A binder for the DM13 domain-containing protein from Tylenchomorpha faces a site of mixed chemistry. Strands and loops present aliphatic side chains, prolines and aromatic rings among charged groups and backbone amides, so covering the greasy surface risks cutting polar atoms off from water without giving them a partner. All structures and outcomes here are model predictions, and none comes from an experiment.

Target sequence: MLQSGPIKVLDTKTIEVTEFTFLSDNLPAWFMVGKEIMPNAKGHIVPIFDKINKSFNCDSLREYHNETVTLRLPDPFDIKDVFWFAIFSIPRNIPLSHIYLPYNDMQLPPDLVNLQTPQCIWRRNIA

Starting nanobody (VHH): QVQLVESGGGLVQAGGSLRLSCAASGFTVSTNNMRWYRQAPGKEREWVAAIIAGGGTTYYADSVKGRFTISRDNAKNTVYLQMNSLKPEDTAVYYCNVNRIDEDGILKAYWGQGTQVTVSA

The two are predicted to dock like this:
């Protein structure tokens, strides 16, 4: 099961996925963004940001049960630099869900967190 | 309030041409990424073309490259899809789309009602 409430863009760097539910034990997936017009495996993993510990999680998604998740785009990207935001399974090379990001005439707040956000790297384990 | 109204669809023979229009209100087309999609019966809605805010860079799905052209008229706040060399597989309802971040920071997708394009052999 894959569901969420509204997706909030808090600033040029931060996305909040409200009421997030993800139930898949055997399908590794990540939040991802990309500079190409369509979702694909050339995208960039978006780490989950733990506001309390000020830490980032690059691992594939765990189970979520109606939880709000805070995301920060990996450096050097801002939301204006990417065209899509998705939940994507890299080993399966498929998007599970996606939305195309706007570039629009609204000003977004600047990044208030001001922390270096890691570039998450997925590496295939070949047996 | 954001509104998109498509028009210009119809019945055309293969090899023919149509121009679709998307009249927009409640926002400015030149400062937003605008997209065309289509949906054939029994299929998922698929992306066709995009024109990017500002400089107006254009992108196309592989199935329509060289045949379709997306453009806009900023004075009329209208986006166009010129469809040439039409094929029966282009038969679909064509939708105009804009995605915006509203005043509460929420990411929303807006769609028009669609316009039917039918291409006969």
């Amino acid at each position: 099961m894959l569901q969420s409430g509204p997706i909030k863009v808090l600033d040029t760097k931060t996305i909040e996925v409200t009421e997030f539910t993800f139930l898949s034990d055997n399908l590794p997936a990540w939040f991802m963004v990309g500079k190409e017009i369509m979702p694909n495996a050339k995208g960039h993993i978006v780490p989950i940001f733990d506001k309390i510990n000020k830490s980032f999680n690059c691992d594939s998604l765990r189970e979520y049960h109606n939880e709000t998740v805070t995301l920060r785009l990996p450096d050097p990207f801002d939301i204006k630099d990417v065209f899509w935001f998705a939940i994507f399974s890299i080993p399966r090379n498929i998007p599970l869900s996606h939305i195309y990001l706007p570039y629009n005439d609204m000003q977004l707040p600047p990044d208030l967190v001001n922390l270096q956000t890691p570039q998450c790297i997925w590496r295939r384990n070949i047996a | 309030q954001v509104q998109l109204v498509e028009s210009g669809g119809g019945l055309v023979q293969a090899g023919g041409s149509l121009r679709l229009s998307c009249a927009a209100s409640g926002f400015t087309v030149s400062t937003n990424n605008m997209r065309w999609y289509r949906q054939a019966p029994g299929k998922e809605r698929e992306w066709v073309a995009a024109i990017i805010a500002g400089g107006g860079t254009t992108y196309y799905a592989d199935s329509v490259k060289g045949r379709f052209t997306i453009s806009r008229d900023n004075a009329k706040n209208t986006v166009y899809l010129q469809m040439n060399s039409l094929k029966p597989e282009d038969t679909a309802v064509y939708y105009c789309n804009v995605n915006r971040i509203d005043e509460d920071g929420i990411l929303k997708a807006y769609w028009g009602q669609g316009t039917q394009v039918t291409v006969s052999a």

Numbering runs sequentially along each chain, without an antibody scheme. At the start, CDR3 residues G105 and L107 form backbone hydrogen bonds with target strand residues V9 and I7. In the same loop, N99 hydrogen-bonds to the backbone of target Y100, and R100 forms a salt bridge with target D105. Binder R35 and Y37 lie against target Y100, while binder W47 covers target I37 and M38.

## Candidate 1

N33→G/D102→S ranks worse than the starting design. Binder N33 only grazes target F83, L101, P102 and Y103, and glycine keeps just the touch on P102. Binder position 102 has no lasting contact in either form. Nearby, binder T31 loses a hydrogen bond and packing with target D105, which new contacts from binder R35 and I52 apparently do not offset.

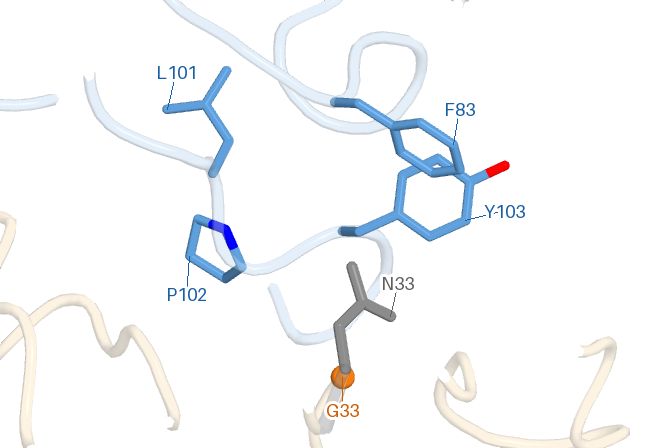
N33→G near target F83, L101, P102 and Y103, with the old side chain gray, the new one orange and target residues blue. Each close-up shows one of several predicted models, with close polar atoms joined by dashes; only those that persist from model to model count as bonds in the text.

## Candidate 2

With I101→Y, predicted affinity is about unchanged, and the starting design stays. In CDR3, isoleucine rests on target V9, P102 and L108. Tyrosine keeps these partners and also reaches target M106, so the patch seems to have room for a ring, though with no clear benefit here.

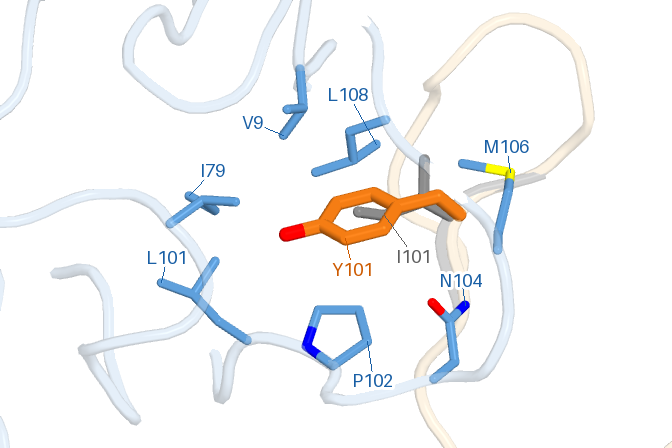
I101→Y among target V9, P102, M106 and L108.

## Candidate 3

T31→N/A53→P/I106→F is predicted to bind worse. In CDR1, N31 still lies against target D105 but lacks threonine's hydrogen bonds to it. Binder P53 keeps the contact with target Y103, and binder F106 adds target K8 to P6. The lost bonds or proline's constraint on CDR2 could be responsible, but the effects are not separated.

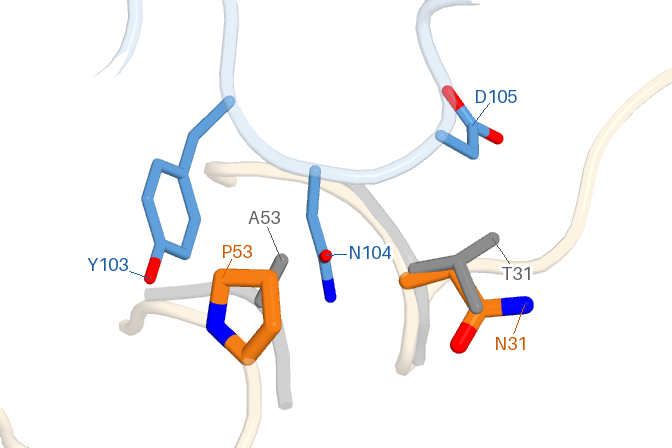
T31→N/A53→P beside target Y103, N104 and D105.

## Candidate 4

G105→L/L107→I ranks better, and both substitutions are carried forward. The backbone hydrogen bonds from CDR3 to target V9 and I7 persist. Leucine supplies a side chain that meets target L10 and P109, while isoleucine shifts its packing from target I7 to V9 and retains I99 and P102. Between them, binder I106 gains target K8. Burying more nonpolar surface around the paired backbones plausibly explains the joint gain.

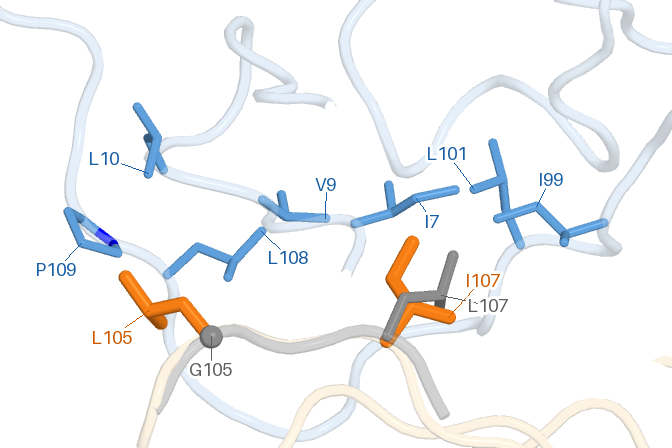
G105→L/L107→I with target I7, V9, L10, I99 and P109.

## Candidate 5

Under R100→M/L105→V, predicted affinity falls sharply. Neutral methionine cannot keep the CDR3 salt bridge to target D105, and binder N32 also loses its hydrogen bond to that residue. Valine preserves the backbone pairing but sits on target K8 and V9 instead of L10 and P109. Depriving the carboxylate of its partner is a likely cost, possibly compounded by valine's shorter reach.

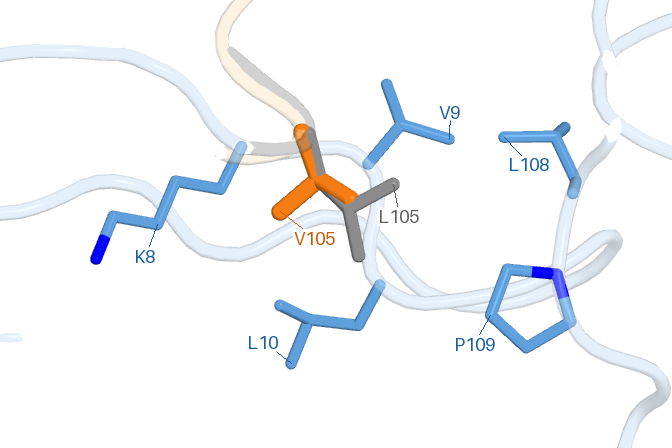
L105→V near target K8, V9, L10 and P109.

## Candidate 6

I101→Y, now alongside binder L105 and I107, is predicted to stabilize the complex and joins the best design so far. Both side chains contact target V9, P102, N104 and L108, and binder L105 loses target L10, so the contacts alone do not explain the gain. The same substitution is neutral in candidate 2, which suggests that the altered CDR3 seats the broad ring more favorably.

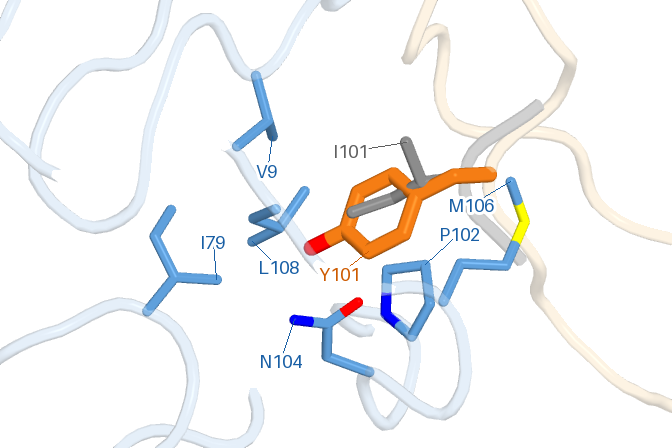
I101→Y against target V9, P102, N104 and L108.

## Candidate 7

I52→V/D104→W/I106→E makes the modelled interaction weaker. Each position keeps its partners: V52 in CDR2 meets target F83, while in CDR3, W104 only brushes target K8 and E106 lies on target P6 and K8. Glutamate forms no salt bridge with the lysine. Poorer nonpolar packing or an exposed tryptophan might account for the decline, but the contacts do not settle it.

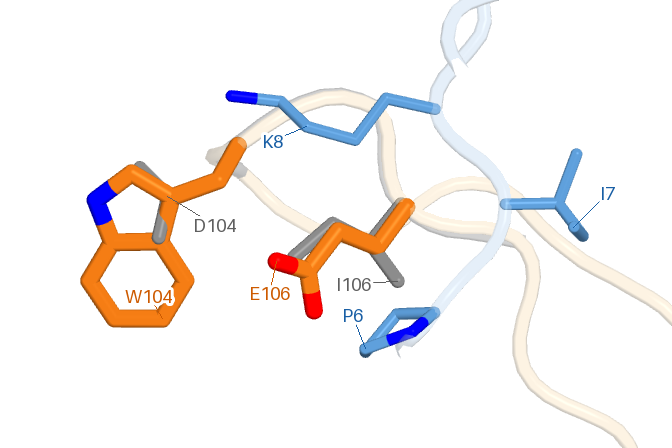
D104→W/I106→E along target P6, I7 and K8.

## Candidate 8

A53→L ranks worse than the best design so far. This CDR2 position touches target Y103 either way, so the larger side chain finds no new partner, and elsewhere binder L105 loses its packing against target V9. The extra bulk may nudge the binder out of its preferred fit.

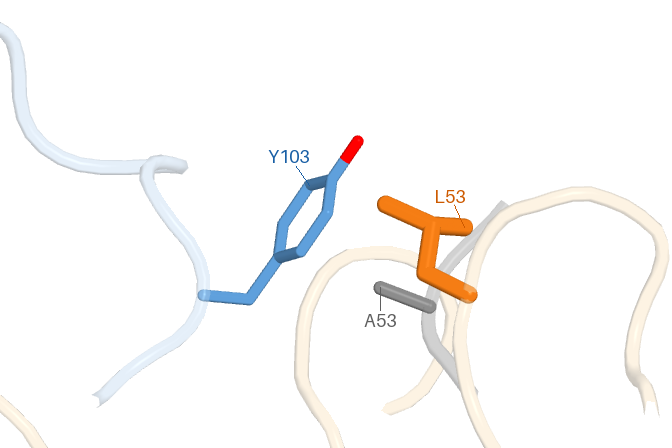
A53→L next to target Y103.

## Candidate 9

Y101→I/D102→W is predicted to bind far worse. Binder I101 stays on target V9, P102 and L108, trading N104 for M106, and tryptophan skims target M106 just as aspartate does. Undoing candidate 6 probably explains part of the drop. Replacing a well-solvated CDR3 charge with a large ring that finds little to cover may add to it.

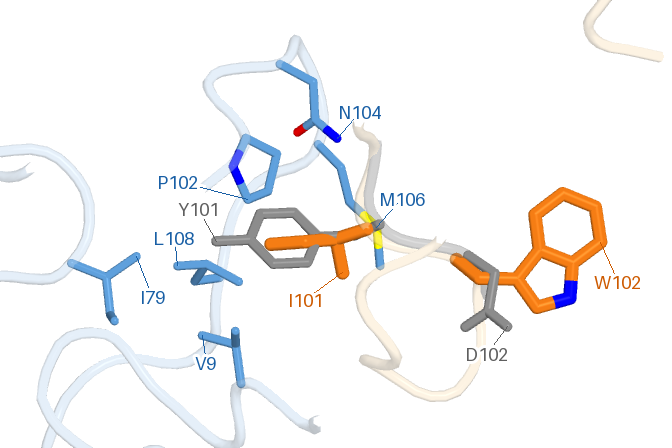
Y101→I/D102→W near target V9, P102, N104, M106 and L108.

## Candidate 10

For T31→S/Y101→I, the modelled interaction gets much weaker. Binder S31 touches target D105 without the hydrogen bond that threonine makes. Binder I101 keeps tyrosine's partners but offers them a smaller surface. The result fits a preference for the ring in this CDR3, with the lost CDR1 bond as a possible further cost.

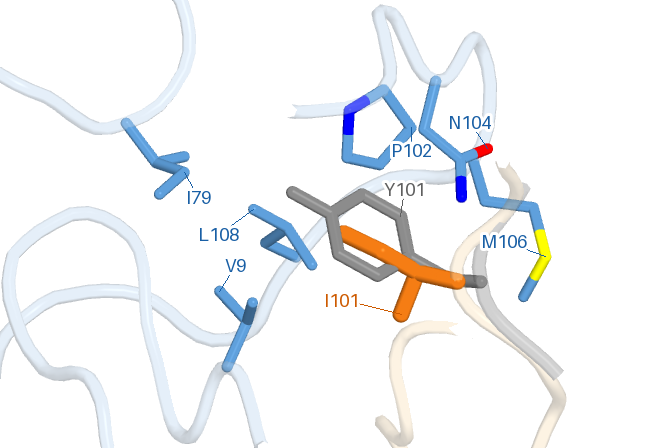
Y101→I among target V9, P102, N104 and L108.

## Candidate 11

A53→S/Y101→D/I106→P ranks far worse. The binder cannot be placed reliably, so its new contacts are unknown. On chemical grounds, aspartate would bring a charge to the nonpolar patch of target V9, P102 and L108, and proline could distort the CDR3 stretch that pairs with the target strand. The effect of serine near target Y103 cannot be separated from these.

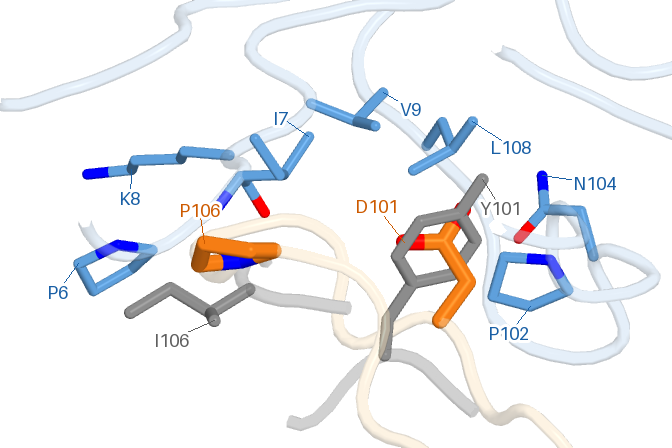
Y101→D/I106→P, with the variant laid onto the earlier design's pose, near target P6, K8, V9, P102 and L108.

## Candidate 12

With S30→R/R35→Y/A109→S, predicted affinity rises, and all three enter the best design so far. In CDR1, position 30 makes no persistent contact before or after, while tyrosine takes arginine's place against target Y100. In CDR3, S109 makes a new, glancing contact with target I99, and binder Y59 in CDR2 now reaches target F83. Better aromatic packing is a reasonable explanation, although no substitution is tested alone.

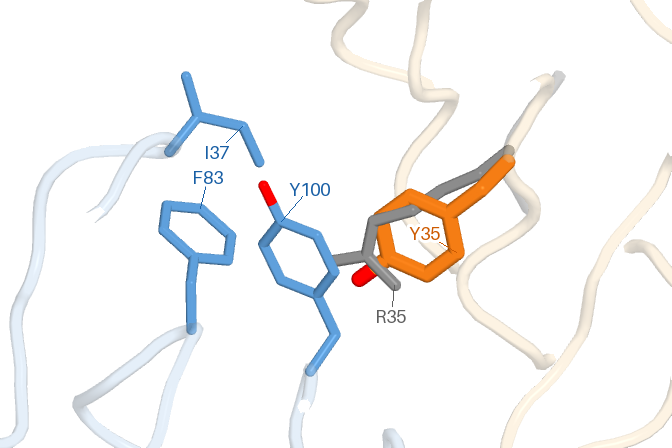
R35→Y with target I37, F83 and Y100.

## Candidate 13

A50→G/N99→P ranks about level and is not kept. Glycine gives up a faint CDR2 contact with target I37. In CDR3, proline loses asparagine's hydrogen bond to the backbone of target Y100 but nestles against target Y100, L101 and P102, and binder W47 also gains Y100. The added packing may compensate for the missing bond.

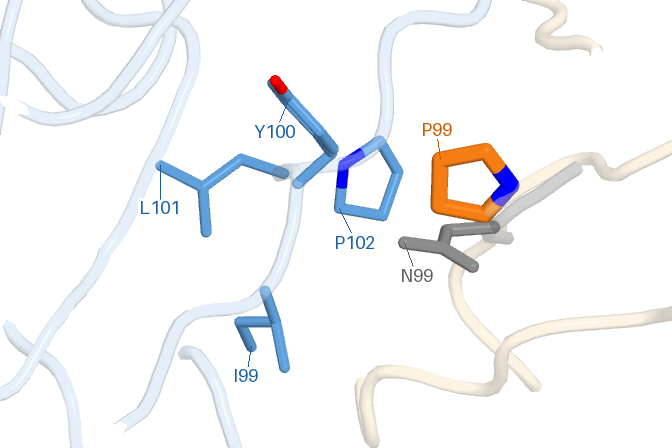
N99→P beside target I99, Y100, L101 and P102.

## Candidate 14

N33→T/I52→P/D102→Y is predicted to destabilize the complex greatly. Binder positions 33 and 102 lose only marginal contacts, with target L101 and M106 respectively. The clearest change is in CDR2, where proline abandons isoleucine's packing on target F83. That loss, perhaps with backbone strain, is a plausible cause, though the other substitutions may contribute.

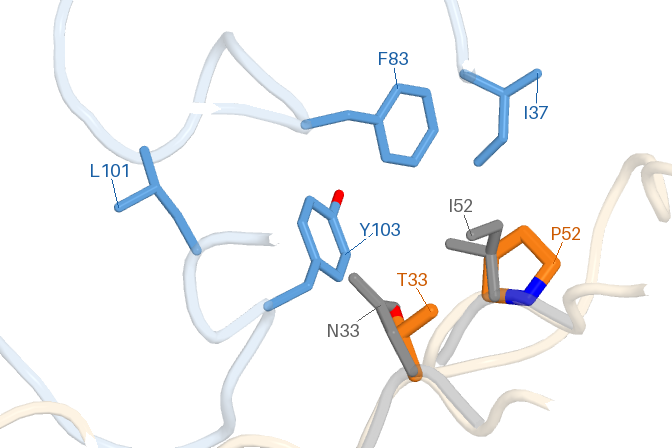
N33→T/I52→P near target I37, F83, L101 and Y103.

## Candidate 15

After Y59→V/R100→I/Y101→L, predicted affinity falls steeply. The binder shifts on the target, and its salt bridge to target D105 disappears. Binder position 59 moves from target I37 and F83 to R92 and I94, while binder position 101 leaves target V9, P102 and L108 for I99. Changing several anchors together seems to leave too little to hold the original arrangement.

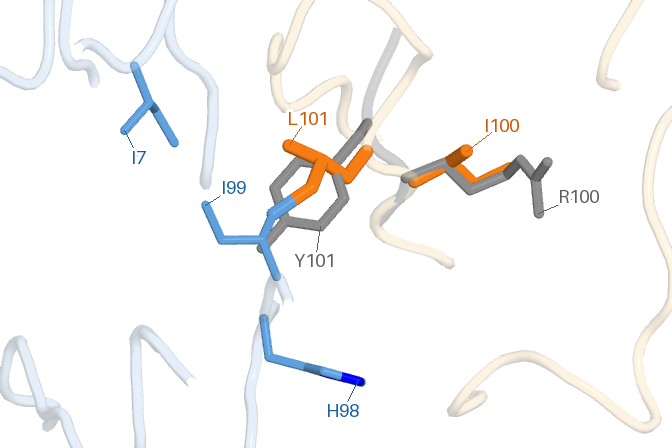
R100→I/Y101→L, with the old binder laid onto the new pose, near target I7, H98 and I99.

## Candidate 16

S109→Y leaves the modelled interaction about as strong as before, so serine stays. The ring rests on target I99, which serine only grazes, but binder I107 loses its own contact with I99. The CDR3 neighbors appear to compete for the same surface.

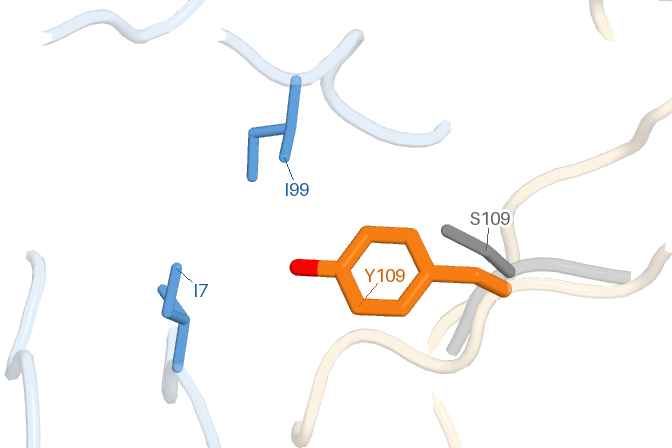
S109→Y beside target I7 and I99.

## Candidate 17

Y59→L is predicted to bind worse. In CDR2, tyrosine spans target I37 and F83, whereas leucine reaches only I37. Because this substitution comes alone, it suggests that nonpolar character is insufficient here and that the ring's reach or flat shape matters.

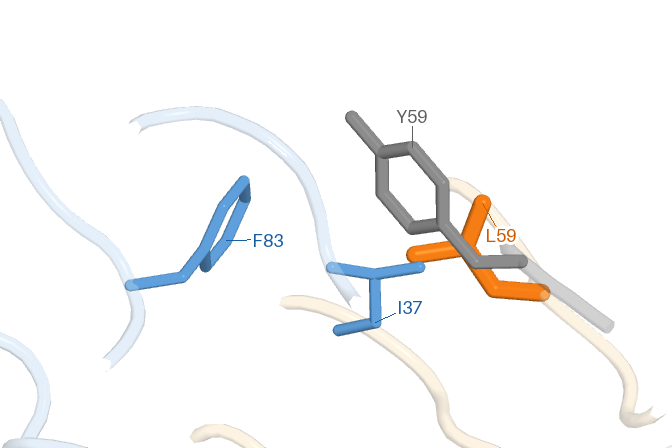
Y59→L with target I37 and F83.

## The resulting design

Candidate 12 is the overall best, carrying S30→R/R35→Y/I101→Y/G105→L/L107→I/A109→S. It ranks far better than the start, and its interface is predicted with confidence.

Final sequence: QVQLVESGGGLVQAGGSLRLSCAASGFTVRTNNMYWYRQAPGKEREWVAAIIAGGGTTYYADSVKGRFTISRDNAKNTVYLQMNSLKPEDTAVYYCNVNRYDEDLIIKSYWGQGTQVTVSA

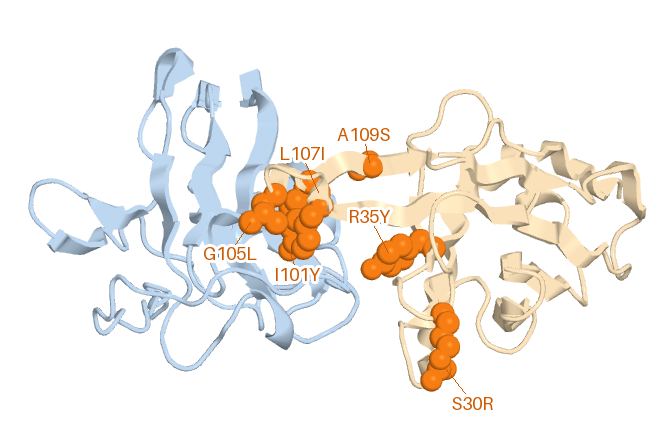
The whole final complex, with the target pale blue, the binder pale orange and side chains that differ from the start as orange spheres.

## What this target wants

The predictions favor a CDR3 that pairs its backbone with target I7 and V9 and surrounds those bonds with nonpolar side chains. Binder L105, I106 and I107 fill this role, and in that setting tyrosine is preferred to isoleucine at binder position 101, over target V9, P102 and L108. A positive side chain at binder position 100 appears valuable opposite target D105: both candidates lacking the arginine rank far worse, though each has other substitutions.

Outside CDR3, the favored design places an aromatic Y35 on target Y100, an aromatic Y59 across target I37 and F83, an aliphatic I52 on target F83 and a small A53 beside target Y103. Framework W47 covers target I37 and M38 but is never varied.

The predictions argue against leucine at binder positions 53 and 59. Less directly, combined substitutions caution against proline at binder positions 52, 53 or 106, a negative charge at 101 or 106, large rings at the peripheral positions 102 and 104, and the loss of polar bonds to target D105. Added bulk is most promising where it covers fresh nonpolar surface without displacing a neighbor.